The starting design is a 69-residue minibinder that lays two helices against the F subunit of a vacuolar H+-transporting two-sector ATPase from Synergistaceae.

Target: MDIRNHKGIGALGDYESVLPFQAIGLDTVVVSSEDGDDEVLNAIRKFRTGNYAILFVTEAIYAKFRDVLDEVNDAEDLTVVPMPGIGGSMGLGMQSIRKCVERAVGMDIFAVQ

Starting binder: SREEERRERFARYISDLVEYLSDLKRILNKLEEAIEKTGDEKRREKLQVFKEILQAIIEAFEEILRVFQ

Structure prediction before any mutation:
Amino acid sequence: MDIRNHKGIGALGDYESVLPFQAIGLDTVVVSSEDGDDEVLNAIRKFRTGNYAILFVTEAIYAKFRDVLDEVNDAEDLTVVPMPGIGGSMGLGMQSIRKCVERAVGMDIFAVQ
Amino acid sequence: SREEERRERFARYISDLVEYLSDLKRILNKLEEAIEKTGDEKRREKLQVFKEILQAIIEAFEEILRVFQ
Repeated sequence: MDIRNHKGIGALGDYESVLPFQAIGLDTVVVSSEDGDDEVLNAIRKFRTGNYAILFVTEAIYAKFRDVLDEVNDAEDLTVVPMPGIGGSMGLGMQSIRKCVERAVGMDIFAVQ
Repeated sequence: SREEERRERFARYISDLVEYLSDLKRILNKLEEAIEKTGDEKRREKLQVFKEILQAIIEAFEEILRVFQ
């Protein structure tokens, strides 16, 4: 059974960036990197304590809360996926995904091919 | 006009998501190769779980693009 069918998928970021995710039925929380830290941390906690497999986070939010979000990726069942926001890509999403694969394999399979 | 700028920015954002999806599929291909080559069963299990997660991510983006073209 696919874990995606038994757990939710969320998205966290500014309104315009999460709108496409909301449109396909994902659970979204609108926050800005300019909001107070407690608001963003509370939103992250909601997804950590809920029944979610994947949390999409805009790269702007990821950059500001990297330590917390990297710890979630490393230690918990929730996979945090940084994604491009409306302001453009910072490349952090791909970097994070490659890092997750590297940890699972024990080596960087994306180096020099 | 401001409205045209907003539409162009959103169109660029959707294009960015298309490129992101393309990169995710490339990563999936490499992940599948790693799963086939791995002799360590514990490592293979970890890669398989991540592959399922990556497939769910890809499906989410494909659904978004179906809605927004």

Structures and binding changes here all come from computation, with nothing measured.

The binder's first helix places Y13 and Y20 along the target's P82–I86 stretch, then passes target M94, I97 and F110. The second helix runs back from target V105, across the strand residues I54, F56 and V81, to P20, F21 and I24 in a target helix. The contact is mostly hydrophobic, with salt bridges from binder R9 to target E16 and binder E59 to target R4. Each candidate is built on, and compared with, the current lead, initially this design.

## Candidate 1: A56E

Binder A56 rests against target R4. With glutamate there, predicted affinity is about the same, and the change is not kept. E56 only grazes target I9 and I54, and forms no salt bridge with R4.

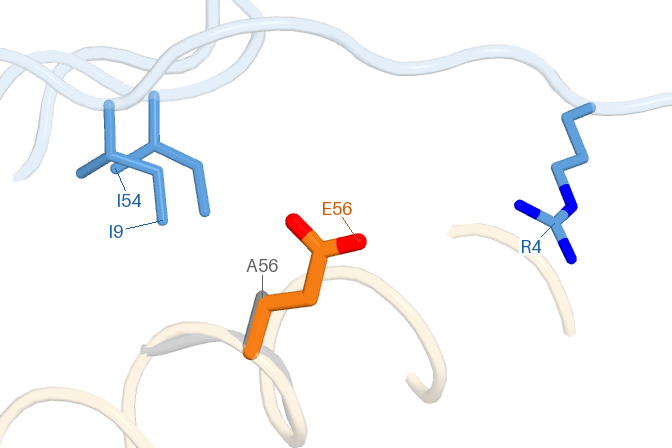
A56E near target R4, I9 and I54, with the old side chain gray, the new one orange and target residues blue. Throughout, dashed lines are the polar contacts of just the one model drawn; a bond that most other predictions lack is treated as absent in the text.

## Candidate 2: F10R + L47Y

Binder F10 lies against target P20, and L47 against target A104 and V105. Predicted affinity is much lower, and the model cannot place the binder reliably. Adding charge at one hydrophobic contact and bulk at another could each be responsible.

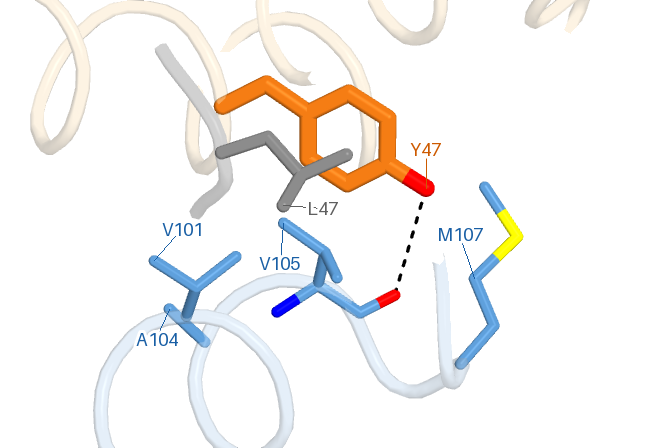
L47Y beside target V101, A104, V105 and M107.

## Candidate 3: Q55K + I64F

Binder Q55 just brushes target R4, while I64 nestles among target P20, F21 and I24. The pair gives lower predicted affinity and no dependable pose. The ring may fit poorly where isoleucine sat, though a lysine near the target's arginine could also contribute.

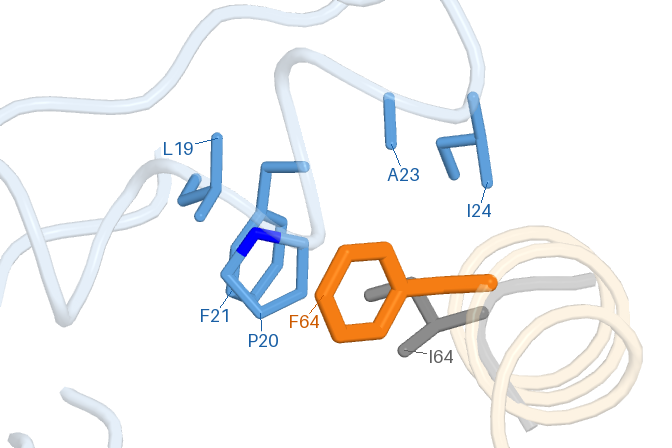
I64F laid onto the earlier design's pose, near target P20, F21, A23 and I24.

## Candidate 4: D23L + A56Y

Binder D23 touches target M94, and A56 touches target R4. Predicted affinity comes out lower. L23 adds target I97, while Y56 meets target M1 and hydrogen-bonds to the backbone of I24. But the binder shifts, losing its R9 salt bridge and its F10 contact with target P20. Making room for the tyrosine may cost more than the new contacts return.

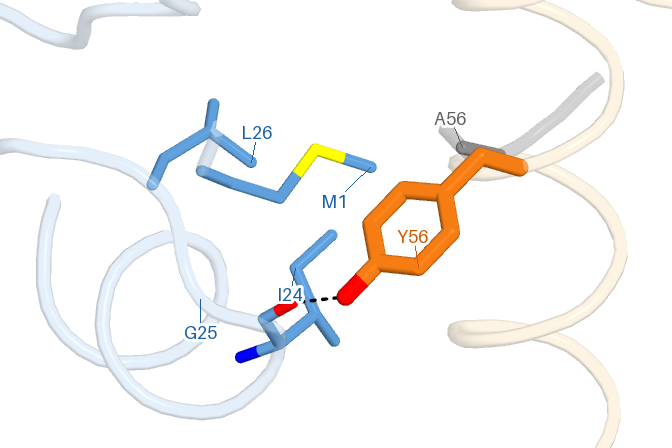
A56Y near target M1, I24, G25 and L26, with the old binder laid onto the new pose.

## Candidate 5: E52K

Binder E52 sits close to the like charge of target D2. Reversing the charge leaves predicted affinity essentially unchanged, so the starting design remains the current lead. K52 finds no lasting partner, and the repulsion it removes was probably weak.

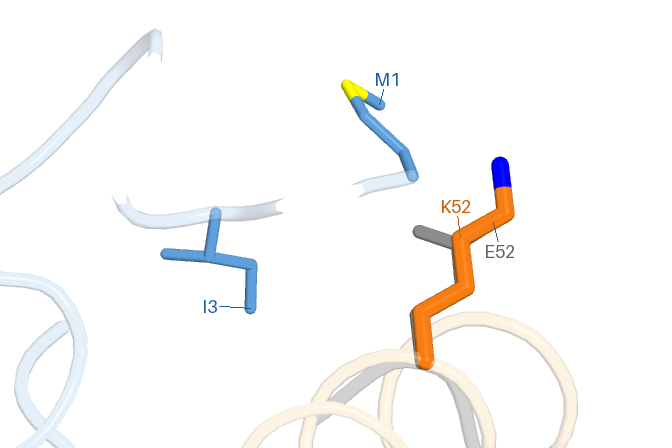
E52K near target M1 and I3.

## Candidate 6: K30L

Binder K30 leans on target F110. Predicted affinity is higher with leucine, and this becomes the current lead. L30 touches the same ring, so the likely gain is in the character of the contact: a branched hydrocarbon can cover phenylalanine without bringing a charge along.

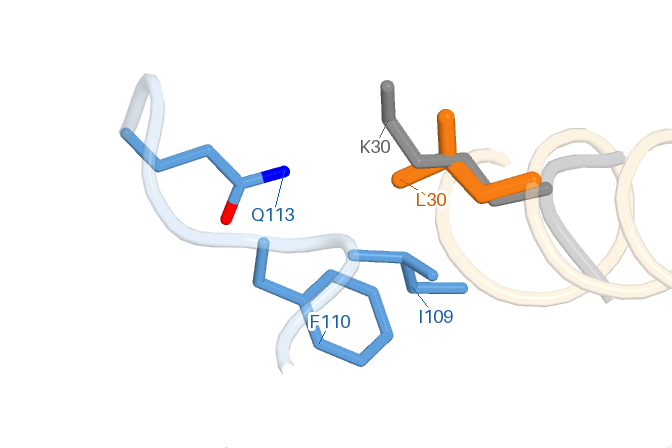
K30L beside target I109, F110 and Q113.

## Candidate 7: I64W

Binder I64, seated against target P20, F21 and I24, is changed alone. The result is much lower predicted affinity. W64 keeps target P20 and I24 but trades F21 for A23, and the binder moves. Its L17 and Y20 pick up contacts, while F10 loses target P20 and Y13 loses its hydrogen bond to target P84. The indole seems too large for the site, disturbing even the other helix.

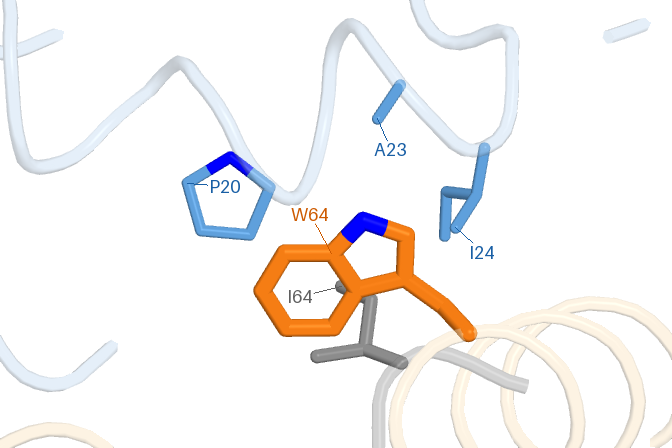
I64W near target P20, A23 and I24, with the old binder laid onto the new pose.

## Candidate 8: Y13Q + I64F

Binder Y13 covers target S17, P20 and P84–I86, hydrogen-bonding to the backbones of S17 and P84; I64 meets target P20, F21 and I24. Predicted affinity falls far lower, with no trustworthy placement. Glutamine can hydrogen-bond but lacks a ring's broad face, which may compound a poor fit at 64.

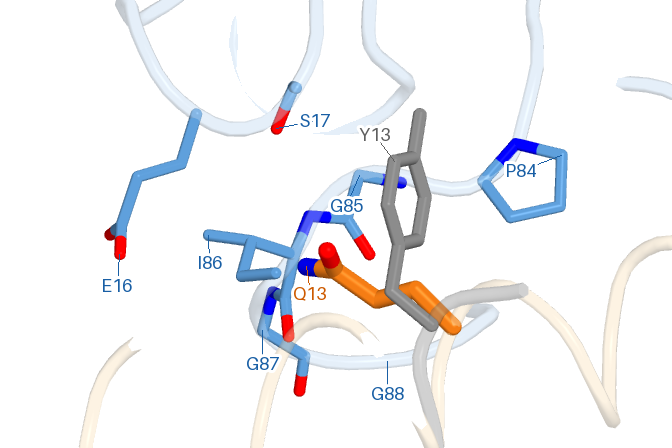
Y13Q laid onto the earlier design's pose, near target S17, P84, G85 and I86.

## Candidate 9: A56W + I64W

In the current lead, binder A56 only skims target I54, and I64 has its usual partners, target P20, F21 and I24. This combination has lower predicted affinity. W56 reaches target I3, I9 and L26, while W64 again gives up F21 for A23. The pose shifts and the binder's R9 salt bridge breaks. The drop is smaller than with I64W alone, so W56 may partly compensate in the displaced pose.

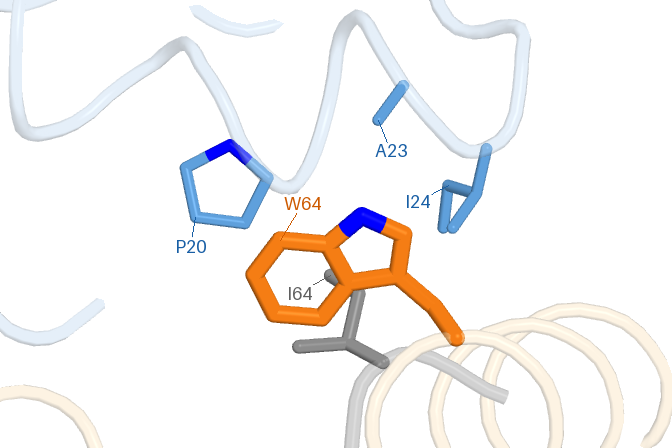
I64W near target P20, A23 and I24, with the old binder laid onto the new pose.

## Candidate 10: R43I + K46Y

Binder R43 lies against target V105 and hydrogen-bonds to its backbone, while K46 lightly touches target A104. Predicted affinity is sharply lower, and the binder's position becomes uncertain. Isoleucine cannot supply that side-chain hydrogen bond, a plausible cost, but the tyrosine's share is unknown.

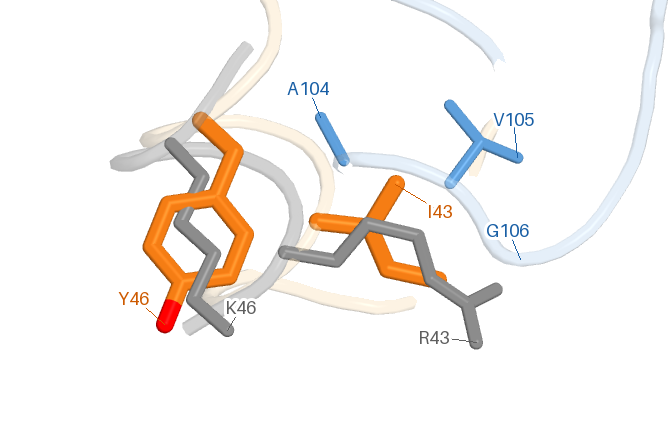
R43I and K46Y beside target A104, V105 and G106.

## Candidate 11: D23R + L24K

Binder D23 and L24 both contact target M94. With these changes, predicted affinity is far lower. Neither new side chain holds a contact, and the binder shifts: I14 and L17 meet target P20, but Y20 leaves target M94 and R43 releases target V105. The surface around the methionine probably offers little to offset burying positive charges.

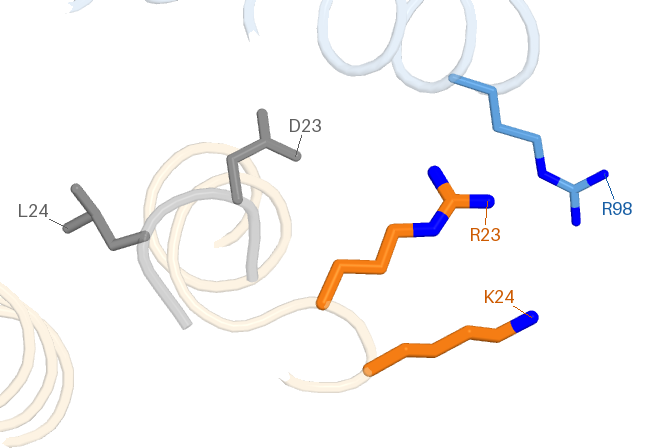
L24K and D23R near target R98, with the old binder laid onto the new pose.

## Candidate 12: Y20P

Binder Y20 hydrogen-bonds to the backbone of target P82 and sits among M83, P84, G93 and M94. Proline gives much lower predicted affinity and no settled binding mode. It removes the ring and hydroxyl and probably distorts the helix too, so these effects cannot be separated.

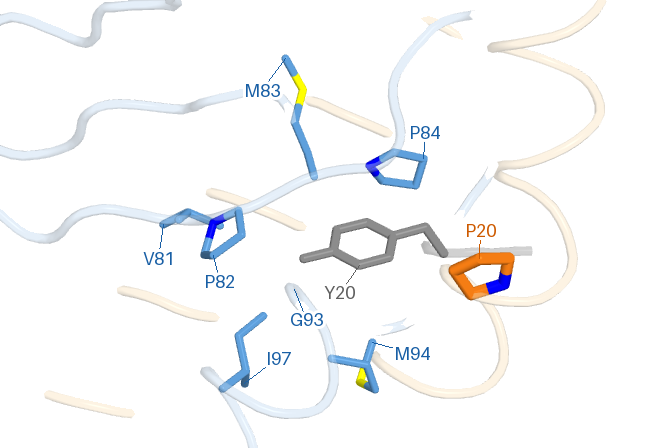
Y20P laid onto the earlier design's pose, near target P82, M83, P84, G93 and M94.

## Candidate 13: A56Y

Binder A56, in faint contact with target I54, now becomes tyrosine on its own. Predicted affinity is lower. Y56 touches target R4, I9, A53 and I54 and hydrogen-bonds to the backbone of K7, so the contacts do not explain the drop. Since glutamate was tolerated, the rigid ring may be awkward to accommodate.

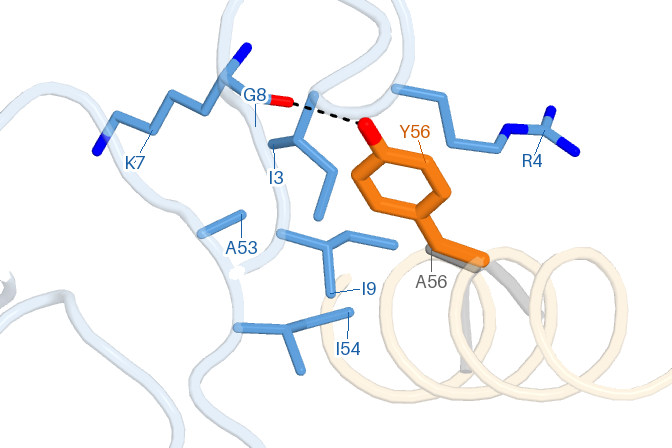
A56Y among target R4, K7, I9, A53 and I54.

## Candidate 14: D23G + I27A

Binder D23 meets target M94, and I27 spans target M94, I97 and F110. Trimming both leads to lower predicted affinity. G23 hardly reaches M94, and A27 retains only F110. Binder L24 picks up target I97, but F50 loses it, and R43 no longer rests against target V105. Thinner hydrophobic cover is a likely cause, and glycine may also loosen the helix.

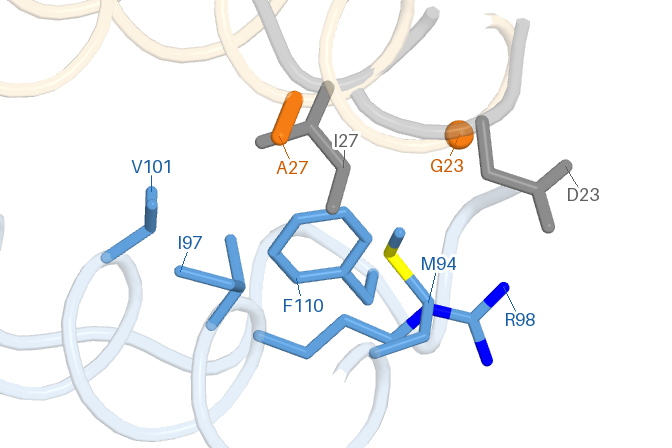
I27A and D23G near target M94, I97 and F110.

## Candidate 15: R9Y + E59Y

Binder R9 pairs with target E16 and touches I86; E59 has no persistent partner in the current lead. Predicted affinity ends up much lower. Y9 keeps I86 but forfeits the salt bridge, Y59 engages nothing steadily, and binder Y13 no longer rests against target P84. The missing charge pair is the natural suspect, though it is not tested alone.

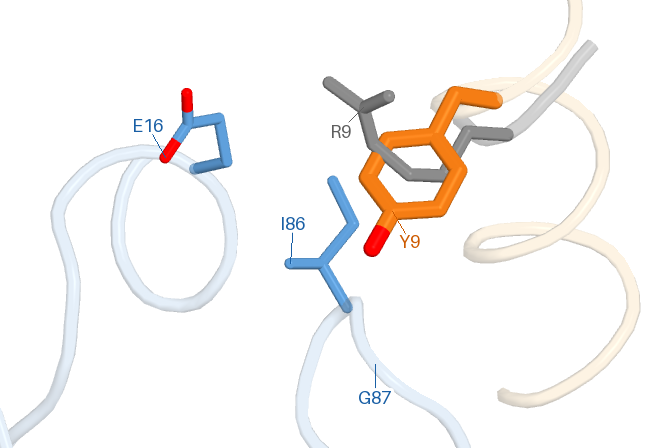
R9Y beside target E16, I86 and G87.

## Candidate 16: Y13F + E63R

Binder Y13 lies across target S17, P20 and P84–I86, making backbone hydrogen bonds, and E63 touches target I24. Predicted affinity is higher, and both changes join K30L in the current lead. F13 covers the same residues without the hydrogen bonds, suggesting that the ring matters more than the hydroxyl. R63 adds a hydrogen bond to the backbone of target I24, and binder D16 now meets target P84. Either change could supply the gain.

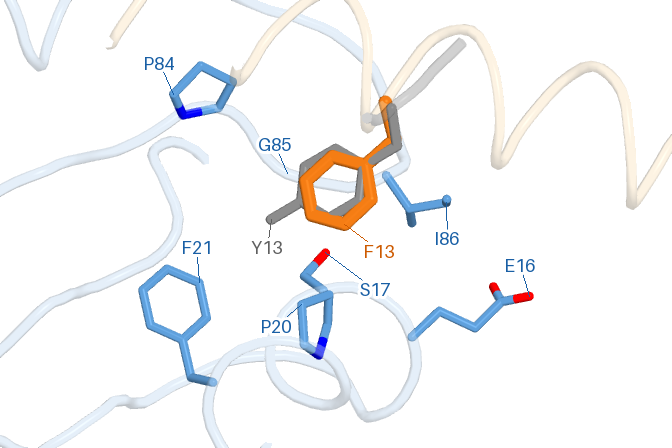
Y13F among target S17, P20, P84, G85 and I86.

## Candidate 17: I57L + A60W

Binder I57 sits against target I54, F56 and V81, and A60 against target F56. Here predicted affinity is far lower. L57 keeps the same partners and W60 reaches target I9, I24 and L26, but binder R63 loses target I24 altogether and I64 loses P20. The tryptophan probably crowds its neighbours off the surface, although a cost from leucine is not excluded.

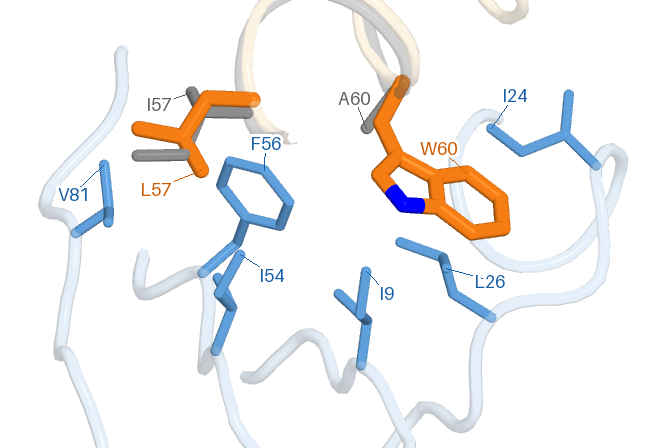
I57L and A60W near target I9, I24, L26, I54, F56 and V81.

## Candidate 18: F50V + A60V

Binder F50 contacts target I97, C100 and V101, while A60 touches only target F56. Together the valines give higher predicted affinity, and both pass into the current lead. V50 makes just glancing contact with target V101 and A104, whereas V60 gathers target I9, F21 and L26 alongside F56. Target I97 exchanges binder I27 for Y20. Valine plausibly fills a hollow that tryptophan overfills, but shrinking position 50 may also help the helices settle.

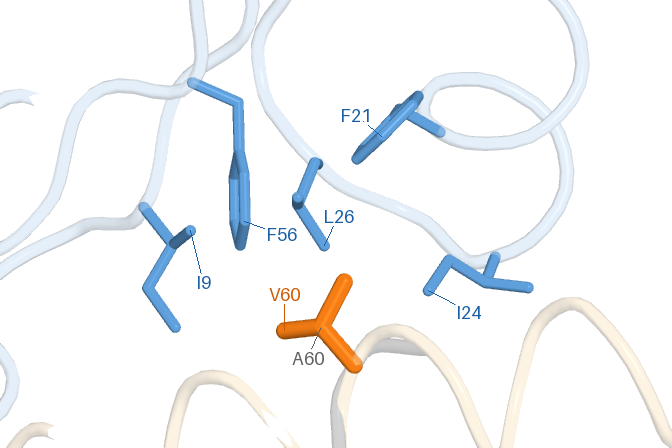
A60V among target I9, F21, I24, L26 and F56.

## Candidate 19: A34H

Binder A34 sits at the fringe of target V105. Histidine makes no real difference to predicted affinity and is not adopted. H34 lies against target V105 and M107, but contact at this edge apparently adds little.

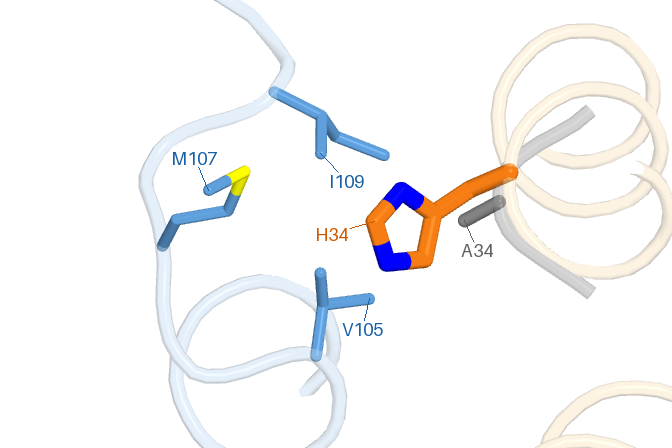
A34H near target V105, M107 and I109.

## What the target wants

The best design is candidate 18, carrying Y13F + K30L + F50V + A60V + E63R. Its interface is confidently modelled, and its predicted affinity is much higher than the starting design's.

Final binder: SREEERRERFARFISDLVEYLSDLKRILNLLEEAIEKTGDEKRREKLQVVKEILQAIIEVFERILRVFQ

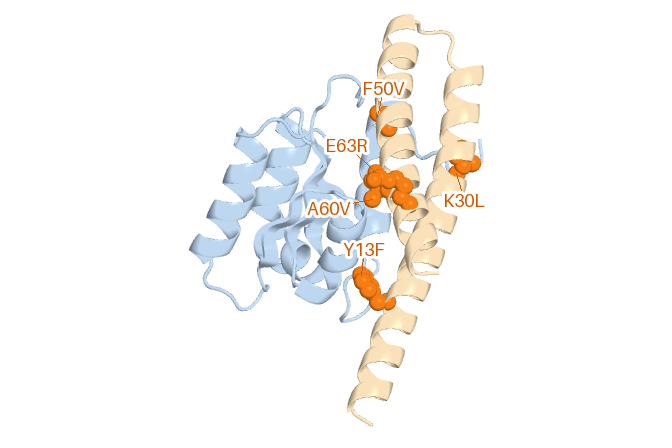
The whole final complex, with the target pale blue, the binder pale orange and side chains that differ from the start as orange spheres.

The predictions favor a hydrophobic face with closely matched side-chain sizes. On the binder's first helix, that means an aromatic ring at 13 against target P20 and the G85–I86 loop, tyrosine at 20 beside target P82 and M94, and aliphatic residues at 24, 27 and 30 over target M94, I97 and F110. Leucine at 30 is the only gain traced to a single change. On the second helix, they favor medium, branched side chains at 57, 60 and 64, against the patch around target F56, F21 and I24, with valine sufficient at 50.

Around that core, the favored design has arginines at binder 9, 43 and 63, pairing respectively with target E16 and the backbones of V105 and I24. The evidence for each comes from paired changes.

The predictions argue against large aromatics at binder 56, 60 and 64, positive charges at 23 and 24 together, trimming 23 and 27 together, and proline at 20. Extra contacts alone are a poor guide: bulky side chains repeatedly find new partners while predicted affinity falls, often as established contacts elsewhere come apart.